# A nanobody against the HTH LytTR-type domain-containing protein of Lactobacillales

Target, HTH LytTR-type domain-containing protein: MKINYLWDTNYAKNEIRVQLHPSNQNLKINITSKQQLEVIDPKNQRHLNLDHQQILLIEAMDNLSKIYTIDNRIYYVRGRLKDLEYLAGEKIFRINNSLILNLNEVQSFKSGKYARLEVQTNDDQIFVVSRHYAKQIREIL

Starting nanobody, numbered sequentially: QLQLVESGGGLVQAGGSMRLSCAASRNINFYIVGWHRQAPGKQRELVAKIFFDEINYADSVKGRFTISRDNTKNTVYLQMNSLKVEDTAVYYCAAFGISGEQEYWGQGTQVTVSS

The two are predicted to dock like this:
Amino acid sequence: MKINYLWDTNYAKNEIRVQLHPSNQNLKINITSKQQLEVIDPKNQRHLNLDHQQILLIEAMDNLSKIYTIDNRIYYVRGRLKDLEYLAGEKIFRINNSLILNLNEVQSFKSGKYARLEVQTNDDQIFVVSRHYAKQIREIL
Amino acid sequence: QLQLVESGGGLVQAGGSMRLSCAASRNINFYIVGWHRQAPGKQRELVAKIFFDEINYADSVKGRFTISRDNTKNTVYLQMNSLKVEDTAVYYCAAFGISGEQEYWGQGTQVTVSS
């Protein structure tokens, strides 16, 4: 089987085009992207690639963002939360000025004060979604 | 609805050792968990806290006290060595959520250090 890659900025960042001969129209194609983020382990200053699916929460710092993982580890990444908002395509959404949260880890939610939303994660943490984000996030949940 | 239950307090002679335990009713991995104490007539003060690999001690207990946790038992420990009369207080276990929206306290356990 011959595979050719074509890189073209005319595609959207979340768009993949697959061109096949018609005899292959019933071919089952599994497309996997390595959706990874380069992070820094604060214990040893080593760089590693973190799967996006491992992210539970991202907290704003000054020039860094602090990443909390589902398996109870902490990493850092350069950049502000706005530079990480592309993760929304994987349901890893900004919920307020300080936090991005993996909504796949939300087990329950309820209305909060002043049109906010209160979400509870699978590890029983509670986070507040600000008014600005609450309507969109409630529709996803 | 997180419940924290302290145990292990009591009476001990100065220079002695004591281990406090804090059993949580649920997983506490993403909680900042620690020990606070309140001596008679004083404000409650932080003794030690643990969050992932981050451990902090009050200056007055560094080198004498050790905080640790057993994630399989949802339990946090405070090993207190070389106890002083000044360590006499009610010791409280506390857990704080990352967002600051959650704060849970145990009932406290008395530690009395006699000279």

All structures and binding effects were computed rather than measured.

## 1. N29S and Y31V

The N29S/Y31V variant of the binder lost predicted affinity. Both substitutions shortened CDR1 side chains, and Y31V removed an aromatic ring. Neither this candidate nor the starting design could be placed reliably on the target, so contacts could not explain the loss. The starting design remained the incumbent.

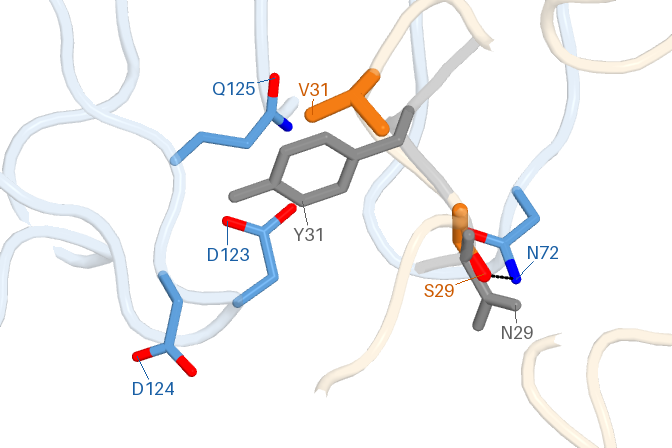
Binder substitutions N29S and Y31V with target N72, D123 and Q125, showing old side chains in gray, new ones in orange and target residues in blue. Here and below, any dashes link polar atoms that lie close in one sampled model; some don't hold up in repeat predictions, and the text doesn't count them.

## 2. Y31T

With Y31T, the binder was predicted to hold the target less firmly. The binding mode was still uncertain, but this lone substitution suggested that a small, branched side chain was a poor replacement for the ring.

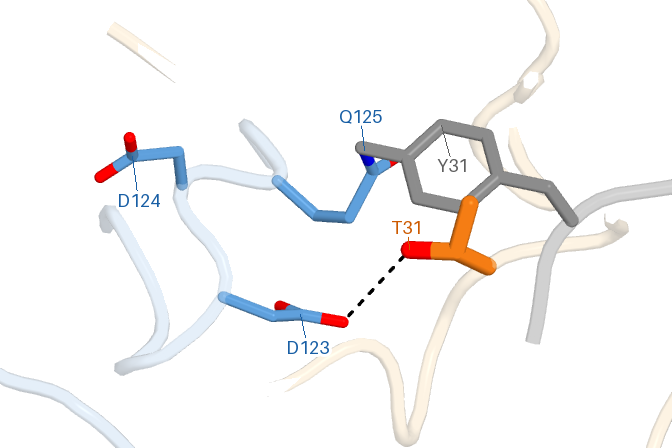
Y31T with target D123, D124 and Q125.

## 3. D53N and S99M

D53N and S99M together yielded a looser predicted binder. The first neutralized a CDR2 charge, and the second put a longer, hydrophobic side chain in CDR3. Without a dependable pose, the loss had no structural explanation.

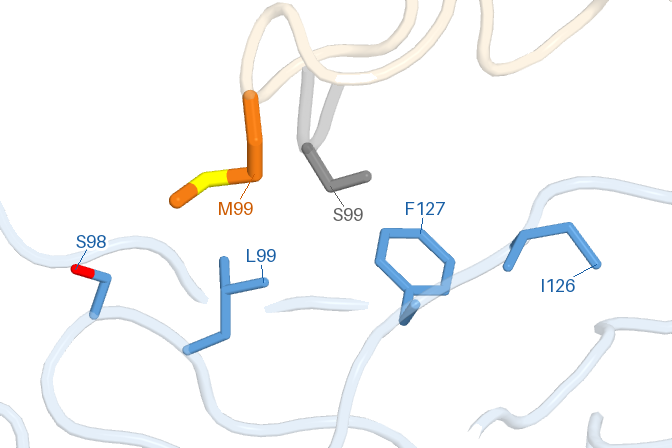
S99M with target S98, L99, I126 and F127.

## 4. G97L and E101K

G97L with E101K was predicted to weaken binding. CDR3 gave up a flexible glycine and had a charge reversed. Either might have been costly, but the complex remained too poorly defined to tell.

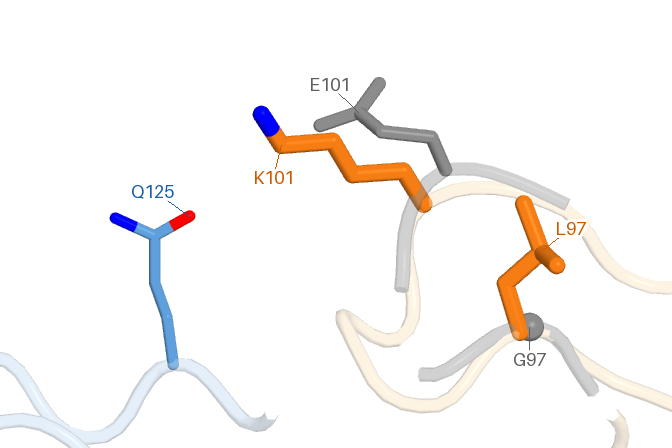
G97L and E101K with target Q125, the old binder superposed on the new pose.

## 5. F30Y and D53Q

Given F30Y and D53Q, the nanobody was expected to bind worse. The pair added a hydroxyl to a CDR1 ring and replaced the CDR2 aspartate with a longer, neutral amide. Again there were no trustworthy contacts to interpret, and the starting design stayed.

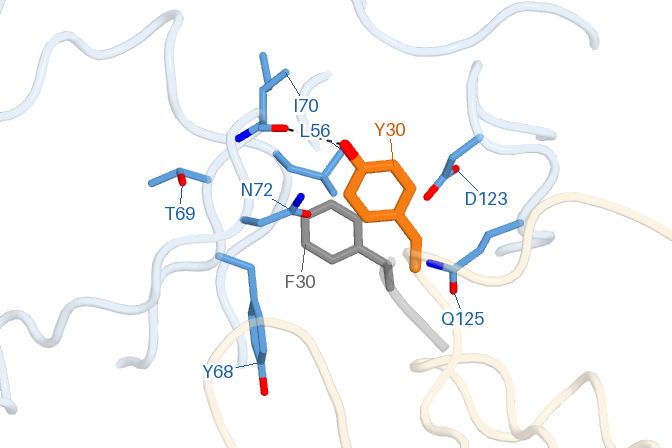
F30Y with target L56, I70, D123 and Q125.

## 6. N29K and Y31W

Predicted target engagement improved greatly with N29K and Y31W, and this candidate became the incumbent. The nanobody now adopted a well-defined pose, in which its W31 packed against target Q125 and hydrogen-bonded to the backbone of target D123. An indole suits such a site, combining a broad face with an NH donor. Binder K29 made no persistent contact, so the structure pointed to tryptophan, although the substitutions were never tested separately.

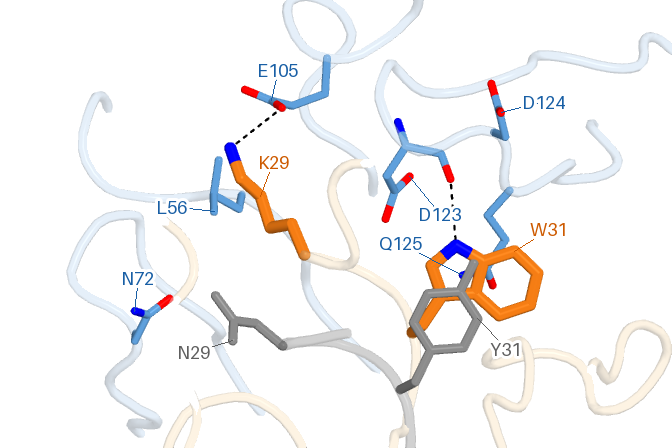
N29K and Y31W with target N72, D123, D124 and Q125.

## 7. D53S

The D53S variant kept roughly the same predicted affinity and was not adopted. Binder D53 had rested against target K43 and R73. Serine lost that packing, and binder I98 lost its contact with target L57, but the main-chain hydrogen bond between position 53 and target N72 survived. The aspartate side chain therefore seemed dispensable here.

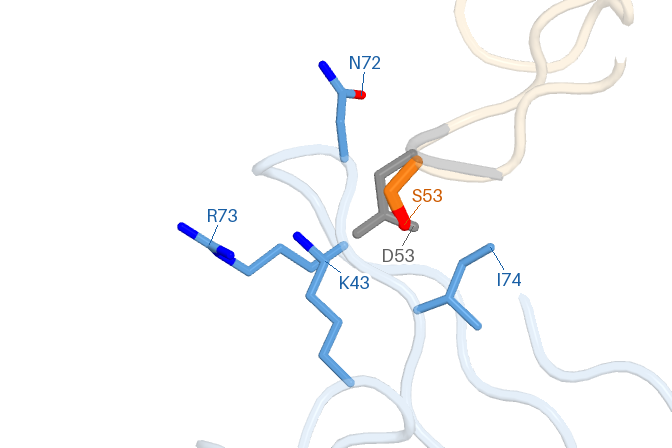
D53S with target K43, N72, R73 and I74.

## 8. G97E and S99L

With G97E and S99L, the modelled binder held the target far less firmly. In the incumbent, G97 only grazed target Q125 and S99 had no stable partner, yet replacing them left no reliable pose. Lost contacts hardly explained this. Perhaps the larger side chains distorted CDR3, or the glutamate was repelled by target D123 and D124.

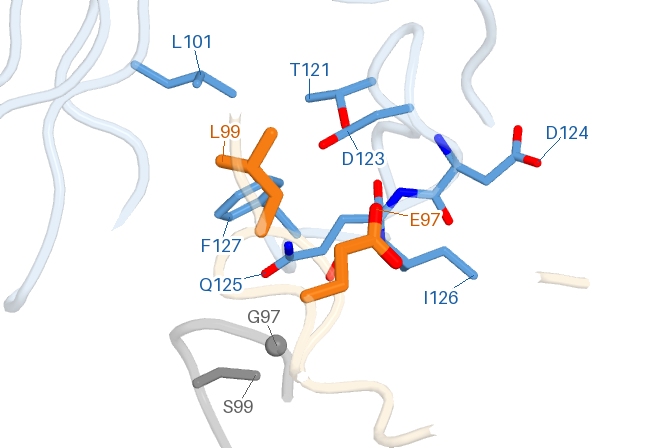
G97E and S99L superposed on the earlier pose, with target D123 through F127.

## 9. F52P and I98T

F52P and I98T yielded a far looser predicted binder, with no settled orientation. Binder F52 had packed among target L56, Y68, N72 and I74. Binder I98 had lain against target L57, Q125 and F127, its backbone hydrogen-bonded to Q125. Proline removed the ring and threonine was smaller and more polar, so both largely hydrophobic patches probably suffered, in unknown proportions.

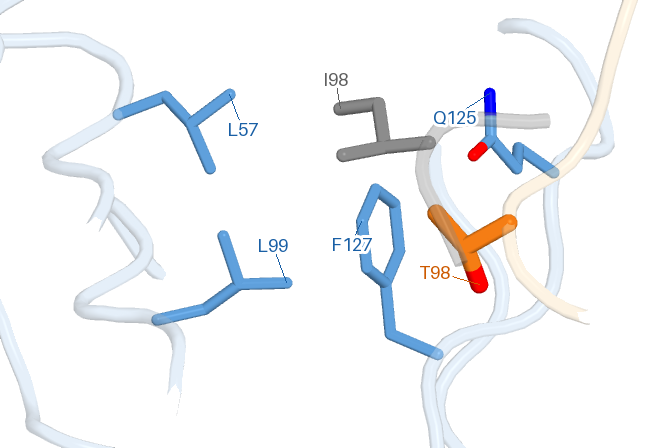
I98T superposed on the earlier pose, with target L57, Q125 and F127.

## 10. F30Y

F30Y alone was predicted to strengthen binding, and it joined K29 and W31 in the incumbent. Like phenylalanine, binder Y30 packed against target L56 and hydrogen-bonded through its backbone to target Q125. It traded contact with target D123 for packing against I70 and a hydrogen bond to that residue's backbone. The hydroxyl thus appeared to add a polar anchor while the ring kept its hydrophobic role. The same substitution had appeared in candidate 5, but alongside D53Q and without K29 or W31.

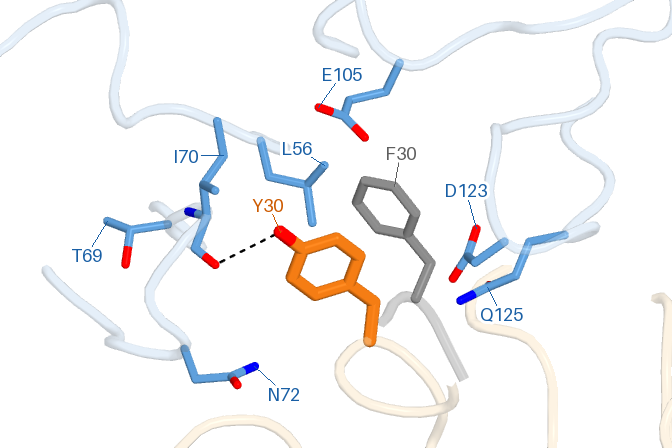
F30Y with target L56, I70, D123 and Q125.

## 11. G97Q

Given G97Q, the nanobody was expected to bind far worse. Where glycine had merely brushed target Q125, glutamine packed against it and hydrogen-bonded to the backbone of target D124. However, binder Q102 lost its own packing against Q125 and its hydrogen bonds to the target backbone at D124 and I126. The new glutamine apparently displaced a better-placed one.

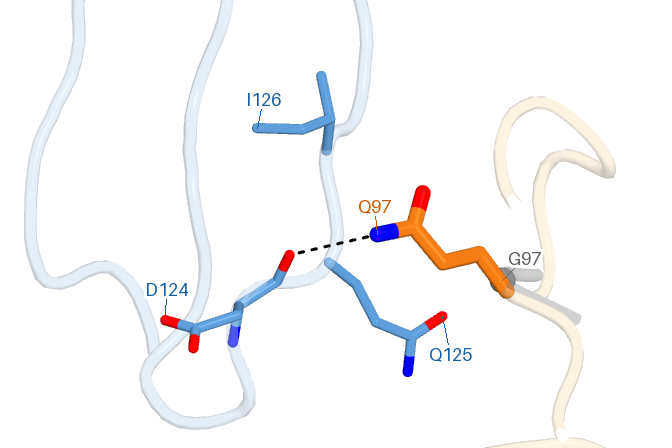
G97Q with target D124, Q125 and I126.

## 12. F52D and S99W

Computed engagement fell sharply with F52D and S99W, and the pose became uncertain. Aspartate put a charge where binder F52 had covered target L56, Y68 and I74. Tryptophan added bulk where S99, in this incumbent, touched target F127 and hydrogen-bonded to the backbone of target I126. Both candidates that removed F52 fared very poorly, though neither isolated it.

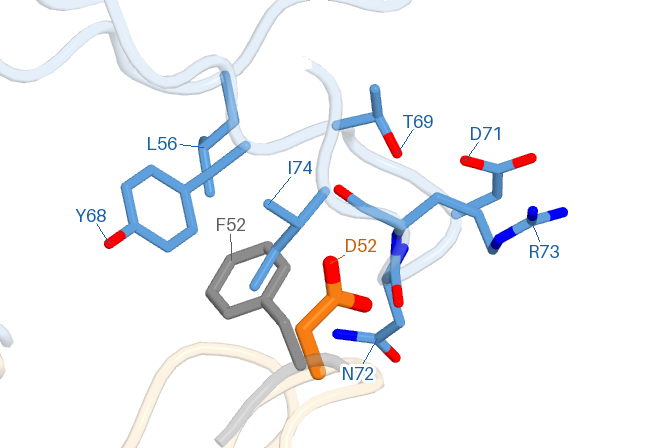
F52D superposed on the earlier pose, with target L56, Y68, N72 and I74.

## 13. D53G and Q102R

The D53G/Q102R variant lost predicted affinity. In this incumbent, D53 formed salt bridges with target K43 and R73 as well as its main-chain bond to N72, and glycine retained none of these. Binder R102 gained a salt bridge to target D124 but gave up glutamine's packing against Q125 and hydrogen bond to the I126 backbone. Binder E101 newly packed against target I126 and V128. The gains apparently fell short, though either substitution could have caused the decline.

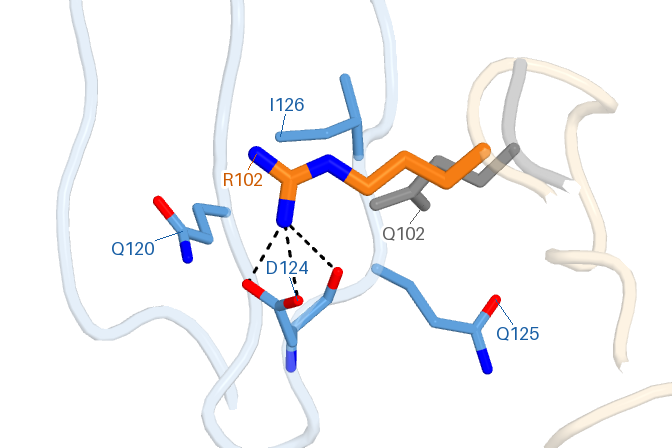
Q102R with target Q120, D124, Q125 and I126.

## 14. W31L

With W31L, the binder was predicted to hold the target far less firmly, and it could no longer be placed with confidence. Its W31 had hydrogen-bonded to target D123, including the backbone, and packed against Q125. Leucine offered neither a side-chain donor nor a flat face. Together with the earlier valine and threonine candidates, this suggested that the site favored a large aromatic donor.

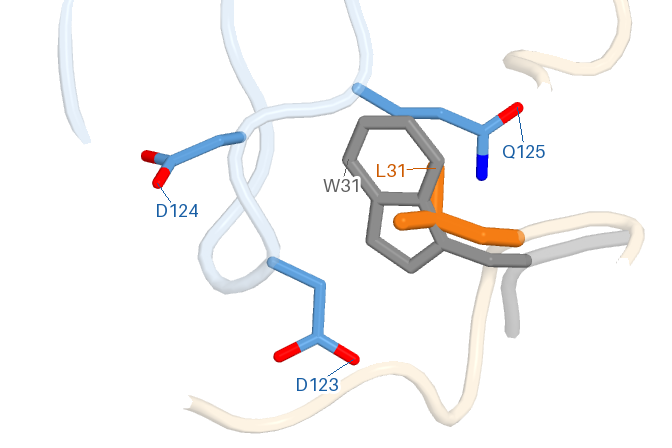
W31L with target D123, D124 and Q125.

## 15. D53S and E101L

D53S and E101L yielded a tighter predicted binder, and both were kept. Binder S53 gave up aspartate's salt bridges and main-chain bond, only skimming target K43, N72, R73 and I74. Binder L101 packed against target I126, which glutamate had scarcely reached. That hydrophobic match was a plausible source of the gain, since D53S alone had been neutral, but that test preceded F30Y and E101L was never tried alone.

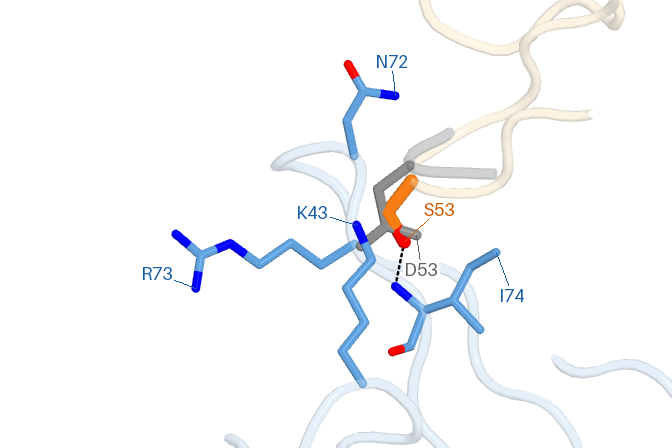
D53S with target K43, N72, R73 and I74.

## What the predictions favored

The best design carried N29K, F30Y, Y31W, D53S and E101L, and was predicted to bind far better than the start, with a well-defined interface.

Final sequence: QLQLVESGGGLVQAGGSMRLSCAASRNIKYWIVGWHRQAPGKQRELVAKIFFSEINYADSVKGRFTISRDNTKNTVYLQMNSLKVEDTAVYYCAAFGISGLQEYWGQGTQVTVSS

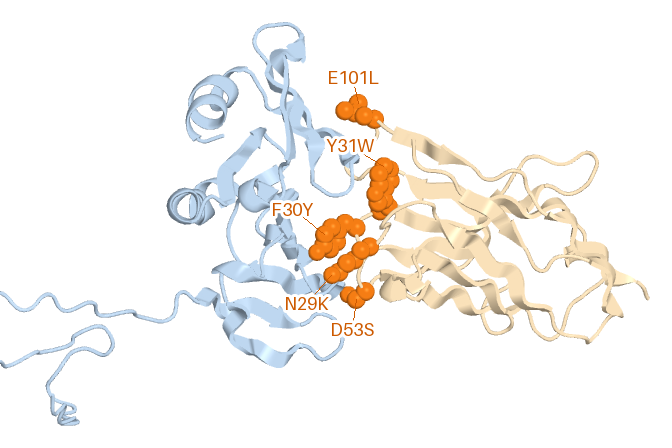
The whole final complex, with the target pale blue, the binder pale orange and side chains that differ from the start as orange spheres.

The predictions favored hydrophobic packing combined with hydrogen bonds to the target's backbone. The clearest preferences were in CDR1: tryptophan at binder position 31 against target D123 and Q125, and tyrosine at 30 against target L56 and I70. Paired substitutions also supported an aromatic ring at 52 for target L56, Y68 and I74, and aliphatic side chains at 98 and 101 for target L57, F127 and I126.

Polar contacts completed the modelled interface. Binder S99 and Q102 hydrogen-bonded to the target backbone at I126, and Q102 also reached D124. Binder R26 and E54 formed salt bridges with target D124 and K66 respectively, though neither was varied. Position 53 accepted aspartate or serine.

The predictions argued against shrinking W31 and, less directly, against stripping hydrophobic bulk from 52 or 98 or enlarging S99. They favored keeping glycine at 97, where a side chain could make new contacts at the expense of those already made by Q102.